# Side-chain changes in a nanobody directed at a Sphingopyxis DUF6894 protein

The target is a DUF6894 domain-containing protein from an unclassified Sphingopyxis, and the sequence used here may represent just one domain of it.

Target sequence: MGRYFFHTRDGHHEIDEVGVDLPDDAAAGLEAVRYGGSLLADDPHILRHDQLLRVECVDDTGRLLCTLLVTSVDANGNLATLAPGSE

The binder is a nanobody of 117 residues, numbered sequentially along the chain rather than by an antibody scheme.

Starting sequence: DVQLVESGGGVVQPGGSLRLSCVASGYTFSIRRMGWYRQAPGKEREKVAHINSNGNTEYADSAKGRFTISRDESKNTVYLQMNSLRPEDTAAYYCRALTPLYGEFYWGQGTLVTVSS

Co-folded model of the target and the binder:
């Protein structure tokens, strides 16, 4: 059982100062993926042009355990903006 | 399990105001995002607004300039102040909470808002 912190970057820095108790590092890694997926489902505009979603999982000693990076590319392989109705 | 209870819905004339409240309980961890969604009859559920734990807000175009979301962490409560209401704002309004532990599983039961002359 450990305490883990999930920081995000989606055009802003969102620092997790509270954290959550999880069984182990593997559970924390899975939670980073689950949380990142939920953020994207809730707001796909996170992947606006020149932006990506970054979720960092850090333990209570400050050690970085994992990073989730998500981006999208258009048919030409360029980063894409996913804004509704305005491209 | 996190429980979300909405209140503040009702019937109001066009141009009127309502303030919705959502109280969260049954959790021991940070709620990273809270928000309001709505569903009008025959339409898909759509986001109205959200507020992150750092205070950042996002609004749907239909809400921008008329609605204000705010959060009181000491009371585990999020508010939606709705001004200048229009008939097209008539819908069931749902509170939603997003956490690192359970993702999108936390929805309230909804509160009805009816805007009619």

The target site spans strand residues such as Phe6, His12, Glu14 and Val20, a helical face running from Glu31 to Asp42, and loops that carry Asp10, Asp16 and Asp43. All structures and binding effects described here are computed, and none is measured. Each variant is made from, and compared with, the best design so far, called the current lead.

## Pro100 to Glu and Leu101 to Phe

For Pro100 to Glu with Leu101 to Phe, the model predicts impaired binding. Both changes lie in CDR3, the third binding loop. Neither the starting design nor this variant can be placed reliably on the target, so contacts cannot explain the result. The starting design remains the current lead.

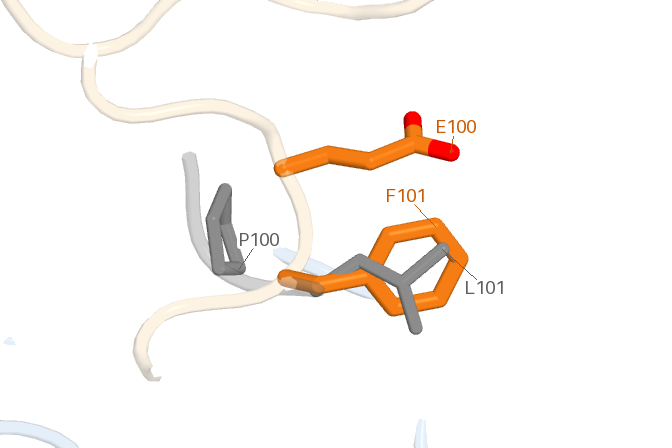
Pro100 to Glu and Leu101 to Phe, with the old binder laid onto the new pose, old side chains gray and new ones orange; target residues, blue in other close-ups, are too distant to be drawn. The close-ups each come from a single predicted structure, whose polar contacts are dashed; the text counts only contacts that most of the models share.

## Phe29 to Val and Glu104 to His

The computed verdict on Phe29 to Val with Glu104 to His is essentially unchanged binding. The first change shrinks a hydrophobic side chain in CDR1 and the second removes a negative charge from CDR3. The binder's placement stays uncertain, and neither is kept.

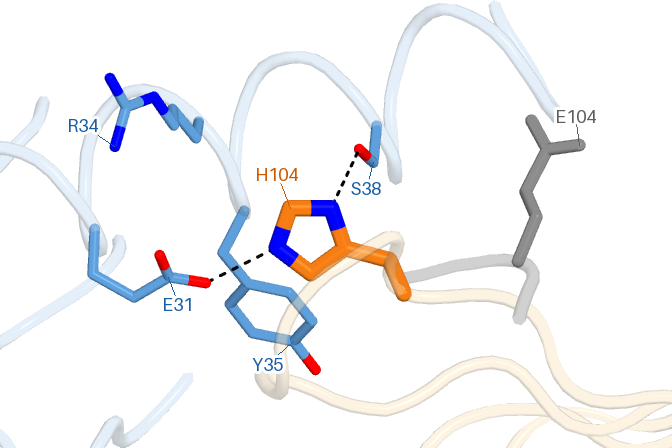
Glu104 to His, with the old binder laid onto the new pose, near target Glu31, Arg34, Tyr35 and Ser38.

## Pro100 to Leu

If Pro100 alone is changed to Leu, predicted binding rises sharply. The binder now adopts a well-defined pose, with Leu100 of CDR3 resting against target Phe6, Val20 and Tyr35. A branched, nonpolar side chain suits this hydrophobic patch, and removing proline's backbone constraint may also help the loop reach it. This variant becomes the current lead.

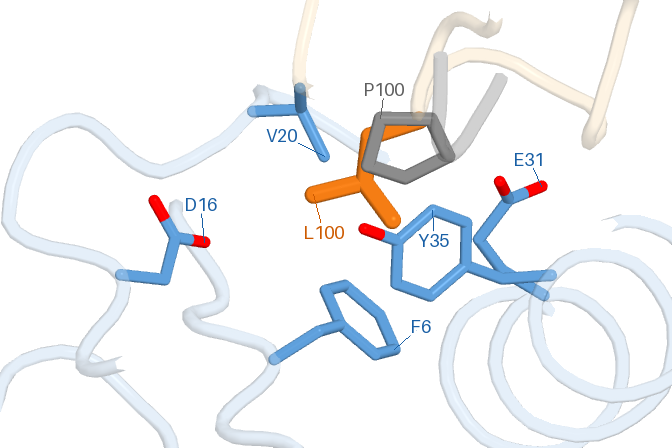
Pro100 to Leu among target Phe6, Asp16, Val20, Glu31 and Tyr35.

## His50 to Arg and Asn56 to His

In the modelled complex, the variant with His50 to Arg and Asn56 to His binds about as favorably as the current lead. In CDR2, Arg50 forms salt bridges with target Asp42 and Asp43, which His50 only grazes, and His56 adds a hydrogen bond to the existing packing against target His12. However, binder Arg33 and Lys47 lose their salt bridges to target Asp42, so the new interactions may simply replace old ones. The changes are not kept.

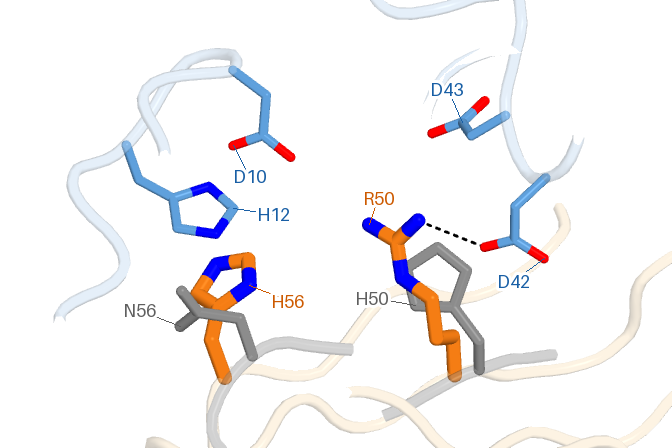
His50 to Arg and Asn56 to His, with target Asp10, His12, Asp42 and Asp43.

## Thr99 to Asp and Leu100 to Pro

The model returns greatly impaired binding for Thr99 to Asp with Leu100 to Pro. Thr99 has only a marginal contact with target Tyr35, whereas Leu100 covers the hydrophobic patch, and without them the pose becomes uncertain. The return of proline is probably sufficient to explain this, although the new aspartate may contribute. Both changes are discarded.

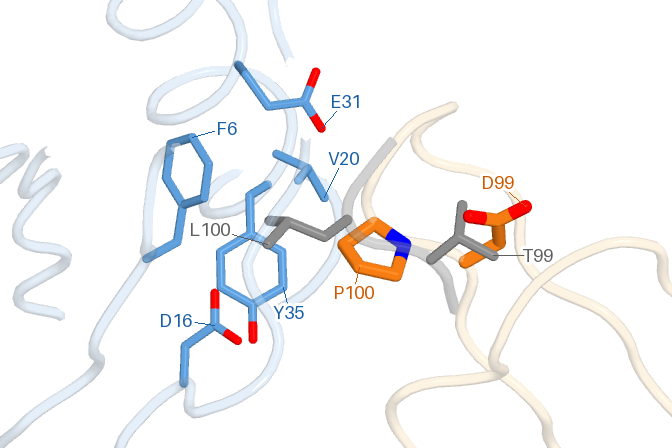
Leu100 to Pro and Thr99 to Asp, with target Phe6, Asp16, Val20, Glu31 and Tyr35.

## Phe29 to Ile and Arg96 to Lys

The verdict on Phe29 to Ile with Arg96 to Lys is improved predicted binding. Both changes preserve an interaction: Ile29 in CDR1 lies against target Val18 as phenylalanine does, and Lys96 in CDR3 retains the salt bridge to target Asp42. The contacts therefore do not explain the gain, and neither change can be credited alone. Both enter the current lead.

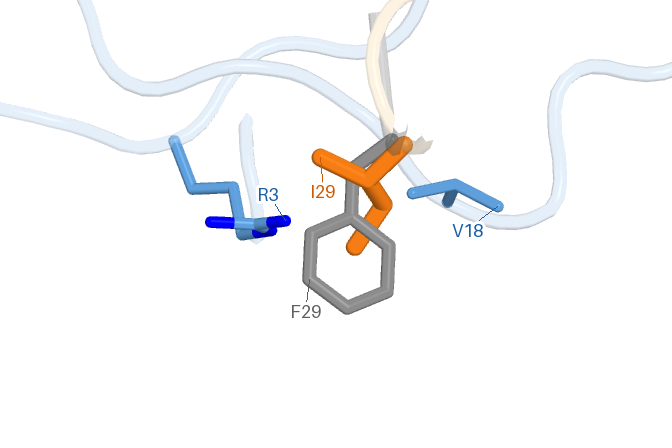
Phe29 to Ile beside target Arg3 and Val18.

## Asn52 to Asp and Glu58 to Tyr

With Asn52 changed to Asp and Glu58 to Tyr, binding is expected to stay roughly flat. In CDR2, Asp52 still packs against target Glu14 but brings a like charge close to it. Tyr58 gives up the glutamate's hydrogen bond to target His12 and only brushes target Asp43. Elsewhere, binder Tyr37 gains a hydrogen bond to the backbone of target Asp42, and binder Asn54 gains packing against target Ile15, which may offset these costs. The current lead stands.

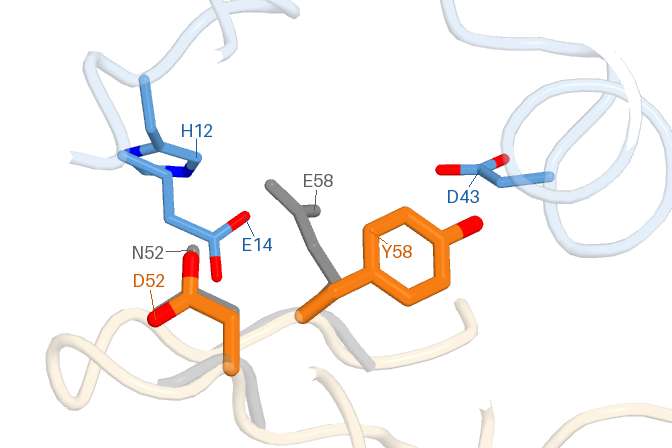
Asn52 to Asp and Glu58 to Tyr, with target His12, Glu14 and Asp43.

## Thr57 to Asn and Leu100 to Lys

Modelled with the target, the variant carrying Thr57 to Asn and Leu100 to Lys binds far less favorably than the current lead. It has no reliable pose and is set aside. Thr57 in CDR2 scarcely reaches target His12, so the likelier cause is Lys100, which would bring a charge into the patch formed by target Phe6, Val20 and Tyr35. This suggests that merely avoiding proline at position 100 is not enough.

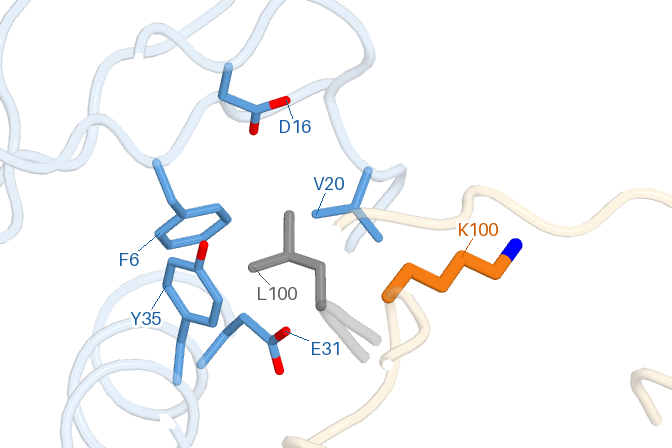
Leu100 to Lys, with target Phe6, Asp16, Val20, Glu31 and Tyr35.

## Arg33 to Gln

For Arg33 to Gln, the model predicts severely impaired binding. In the current lead, this CDR1 arginine forms salt bridges with target Asp10 and Asp42. Glutamine is polar but cannot balance their charge, and the variant loses its defined pose. As a single change, it isolates the importance of Arg33, which is retained.

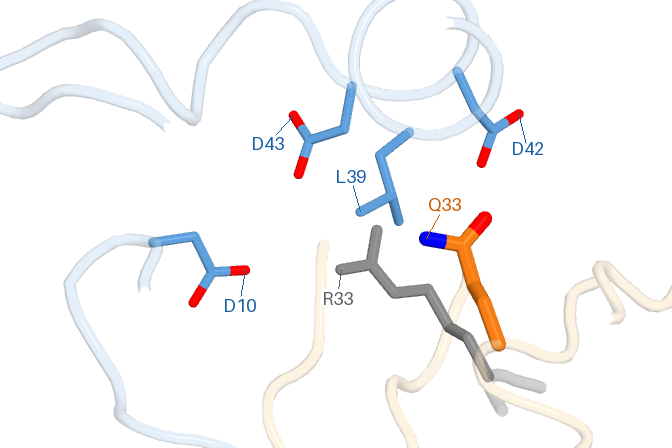
Arg33 to Gln, with target Asp10, Leu39, Asp42 and Asp43.

## Arg33 to Ser and Gly103 to Ser

The computed verdict on Arg33 to Ser with Gly103 to Ser is greatly reduced binding. In CDR3, Ser103 keeps the backbone hydrogen bond to target Ser38, adds hydrogen bonds to target Glu31 and packs against target Arg34 and Tyr35. Ser33, however, makes no lasting contact, and binder Arg32, Ser53 and Glu58 lose hydrogen bonds to target Gly19, Glu14 and His12, respectively. The new CDR3 contacts apparently cannot make up for the missing arginine, and neither change is kept.

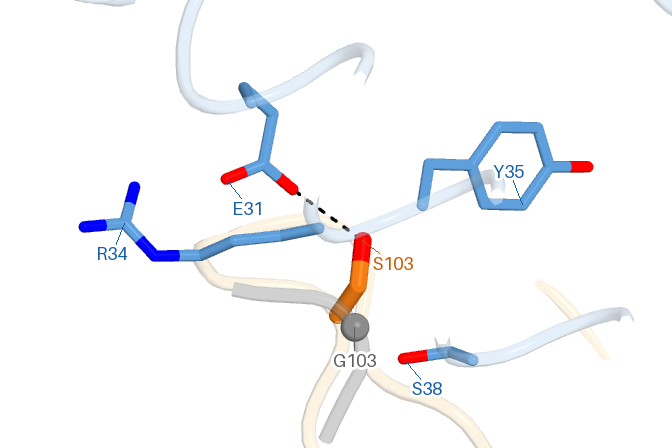
Gly103 to Ser beside target Glu31, Arg34, Tyr35 and Ser38.

## Ile29 to Val and Asn54 to Phe

If Ile29 is changed to Val and Asn54 to Phe, predicted binding falls steeply. The shorter Val29 loses target Val18 and only skims target Val20. In CDR2, Phe54 lies against target Glu14 and Ile15, but its ring cannot reproduce the asparagine's hydrogen bond to the backbone of that isoleucine.

Binder Ser53 also loses its backbone hydrogen bond to target Glu14, while binder Arg32 trades the backbone of target Gly19 for that of target Phe6 and a salt bridge with target Glu14. Either change could drive the decline, and both are dropped.

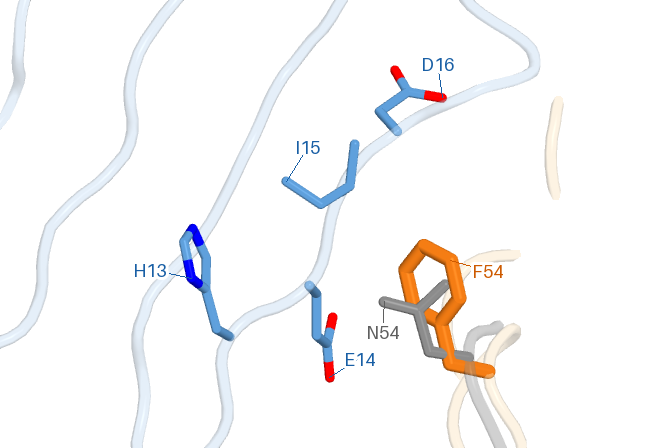
Asn54 to Phe beside target His13, Glu14, Ile15 and Asp16.

## Arg33 to Leu

In the computed complex, the Arg33 to Leu variant binds far less favorably than the current lead. Leucine offers nonpolar bulk but no salt bridge to target Asp10 or Asp42, and the pose again becomes uncertain. Polar, small and hydrophobic replacements all accompany large losses, which points to a need for arginine's charge and reach. Arg33 stays.

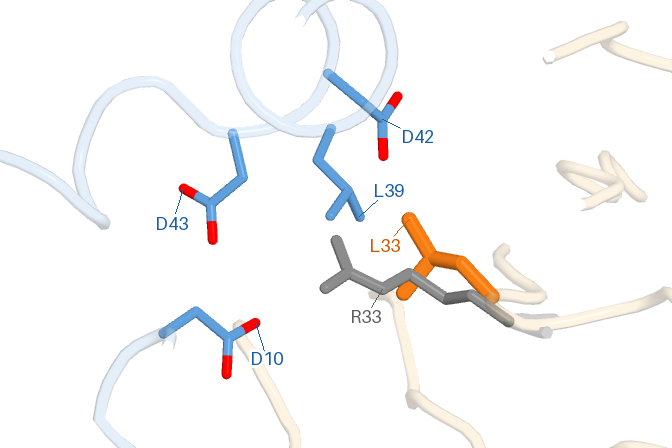
Arg33 to Leu, with target Asp10, Leu39, Asp42 and Asp43.

## Asn52 to Asp and Phe105 to Ser

The model returns improved binding for Asn52 to Asp with Phe105 to Ser. The local contacts do not account for this: Asp52 again sits against the like charge of target Glu14, and Ser105 in CDR3 hardly meets target Ser38, whereas phenylalanine packs against both that residue and target Asp42.

The wider interface shifts, however. Binder Arg32 and Arg33 gain packing against target Asp16 and Leu39, respectively, and binder Leu98 exchanges target Tyr35 for Asp42. Binder Ile29 loses target Val18, and binder Gly103 loses its backbone hydrogen bond to target Ser38. Removing the ring may let the binder settle differently, but neither change is tested alone. Both join the current lead.

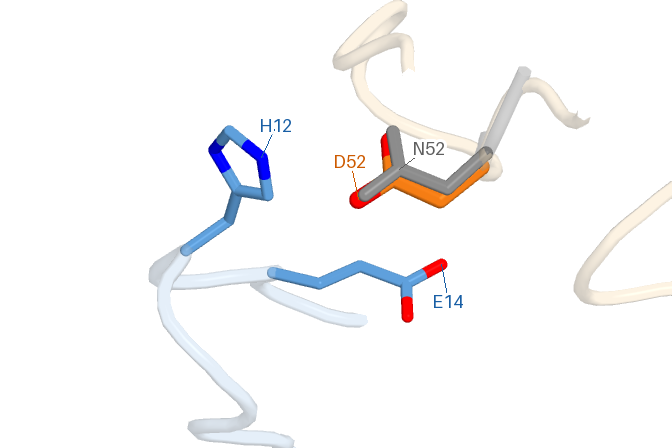
Asn52 to Asp beside target His12 and Glu14.

## Met34 to Ile and Asn54 to Ser

The verdict on Met34 to Ile with Asn54 to Ser is reduced predicted binding. Position 34 in CDR1 has no persistent target contact with either side chain. Ser54 keeps the packing against target Glu14 and the hydrogen bond to the backbone of target Ile15, but no longer packs against the latter. Binder Arg32 again moves from target Gly19 to Phe6 and Glu14, and binder Leu98 loses target Asp42. The pair is not adopted.

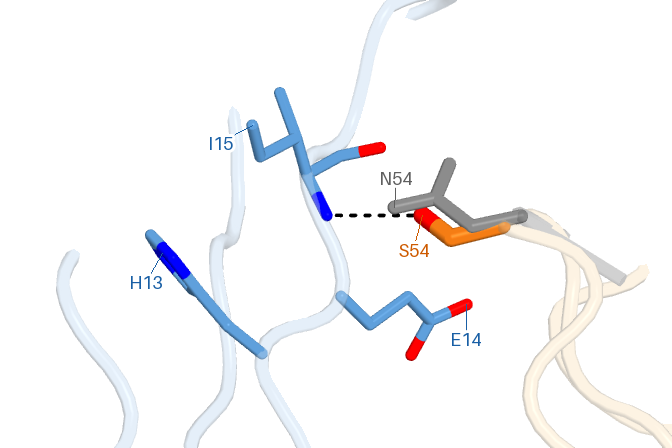
Asn54 to Ser in the double variant, with target His13, Glu14 and Ile15.

## Asn54 to Ser

When Asn54 to Ser is applied alone, binding is predicted to go down. Serine again preserves the hydrogen bond but loses the packing against target Ile15. Binder Arg32 loses its bond to target Gly19, and binder Arg33 its packing against target Leu39. Contacts gained between binder Ile29 and target Val18, and between binder Asn56 and the backbone of target His13, seem not to compensate. Serine is thus unfavorable even without the change at position 34, plausibly because it is too short, and Asn54 is retained.

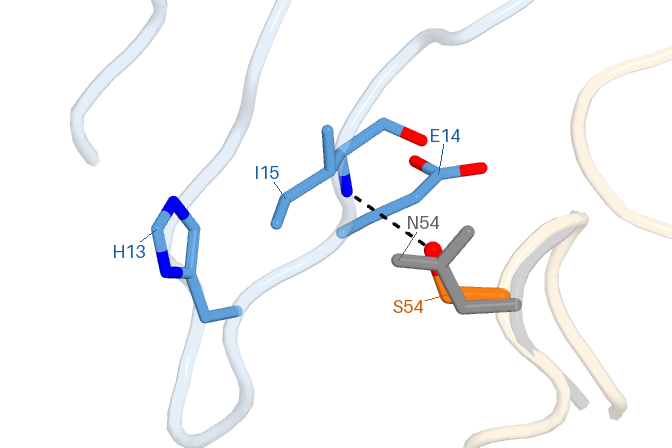
Asn54 to Ser alone, with target His13, Glu14 and Ile15.

## Tyr27 to Ile and Glu58 to Gln

In the modelled complex, the variant with Tyr27 to Ile and Glu58 to Gln binds less favorably than the current lead. Position 27 in CDR1 loses only a glancing contact with target Asp21. Gln58 loses both the hydrogen bond and the packing with target His12, and just reaches target Asp43. Binder Arg32, Leu98 and Leu101 also lose contacts with target Gly19, Asp42 and Glu31, respectively. Position 58 may be responsible, but its hydrogen bond is lost without net cost in the Tyr58 variant, so the cause remains open. Neither change is kept.

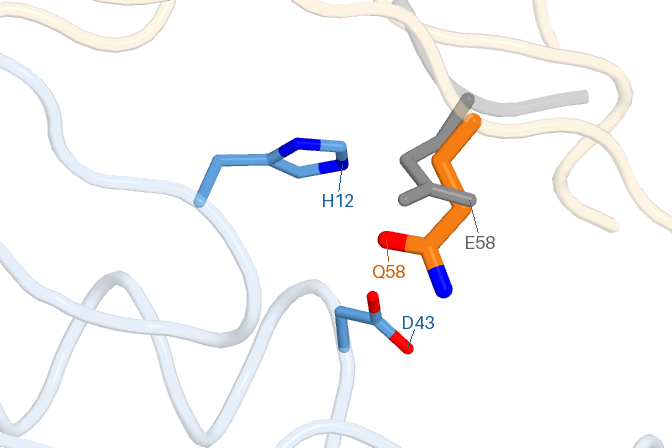
Glu58 to Gln, with target His12 and Asp43.

## Thr28 to Ile

For Thr28 to Ile, the model predicts essentially unaltered binding. Neither side chain makes a sustained contact with the target, which is consistent with a tolerant position in CDR1. The current lead is unchanged.

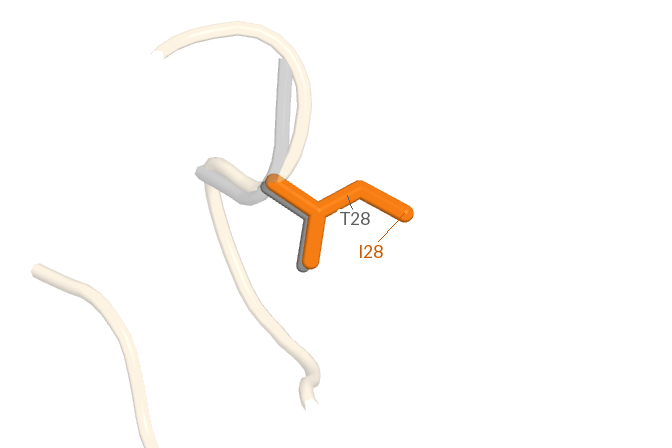
Thr28 to Ile, with no target residue near enough to be drawn.

## The final design and what the target favors

The best design overall carries Phe29 to Ile, Asn52 to Asp, Arg96 to Lys, Pro100 to Leu and Phe105 to Ser. It is predicted to bind far better than the starting design, and its interface is modelled with confidence.

Final sequence: DVQLVESGGGVVQPGGSLRLSCVASGYTISIRRMGWYRQAPGKEREKVAHIDSNGNTEYADSAKGRFTISRDESKNTVYLQMNSLRPEDTAAYYCKALTLLYGESYWGQGTLVTVSS

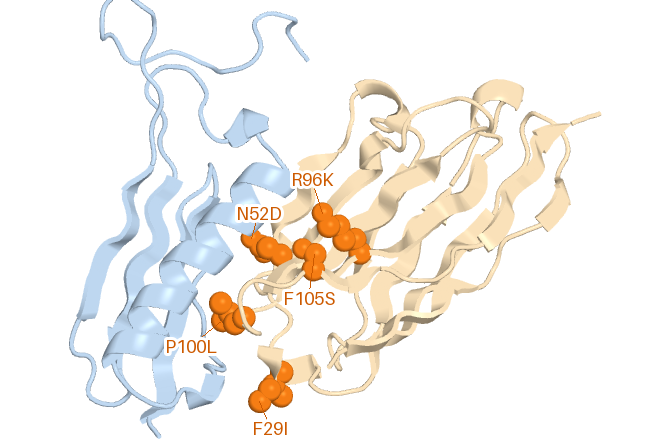
The whole final complex, with the target pale blue, the binder pale orange and side chains that differ from the start as orange spheres.

The predictions favor two anchors above all. One is a nonpolar side chain at binder position 100, where leucine meets target Phe6, Val20 and Tyr35. The other is a long, positive side chain at position 33, where arginine in the final design pairs with target Asp10 and packs against target Leu39. Position 54 plays a supporting part and favors asparagine, which both packs against target Ile15 and hydrogen bonds to its backbone.

Around these, the modelled interface supplies partners for the target's polar groups, although their individual contributions are not isolated. Binder Lys47, Lys96 and Tyr37 engage target Asp42, the backbone of binder residues 101 to 103 bonds to target Glu31, and binder Ser53 and Glu58 bond to target Glu14 and His12, respectively. Binder Arg32 pairs with target Asp16 and hydrogen bonds to the backbone of target Gly19, a bond lost in several variants with weaker predicted binding.

The predictions argue against proline or a charged residue at position 100, an uncharged residue at position 33, and serine or possibly a bulky ring at position 54. They show no net gain from the variant that adds another positive charge near target Asp42. They favor a binder that covers the hydrophobic patch and preserves its key charge pairs over one that simply accumulates contacts.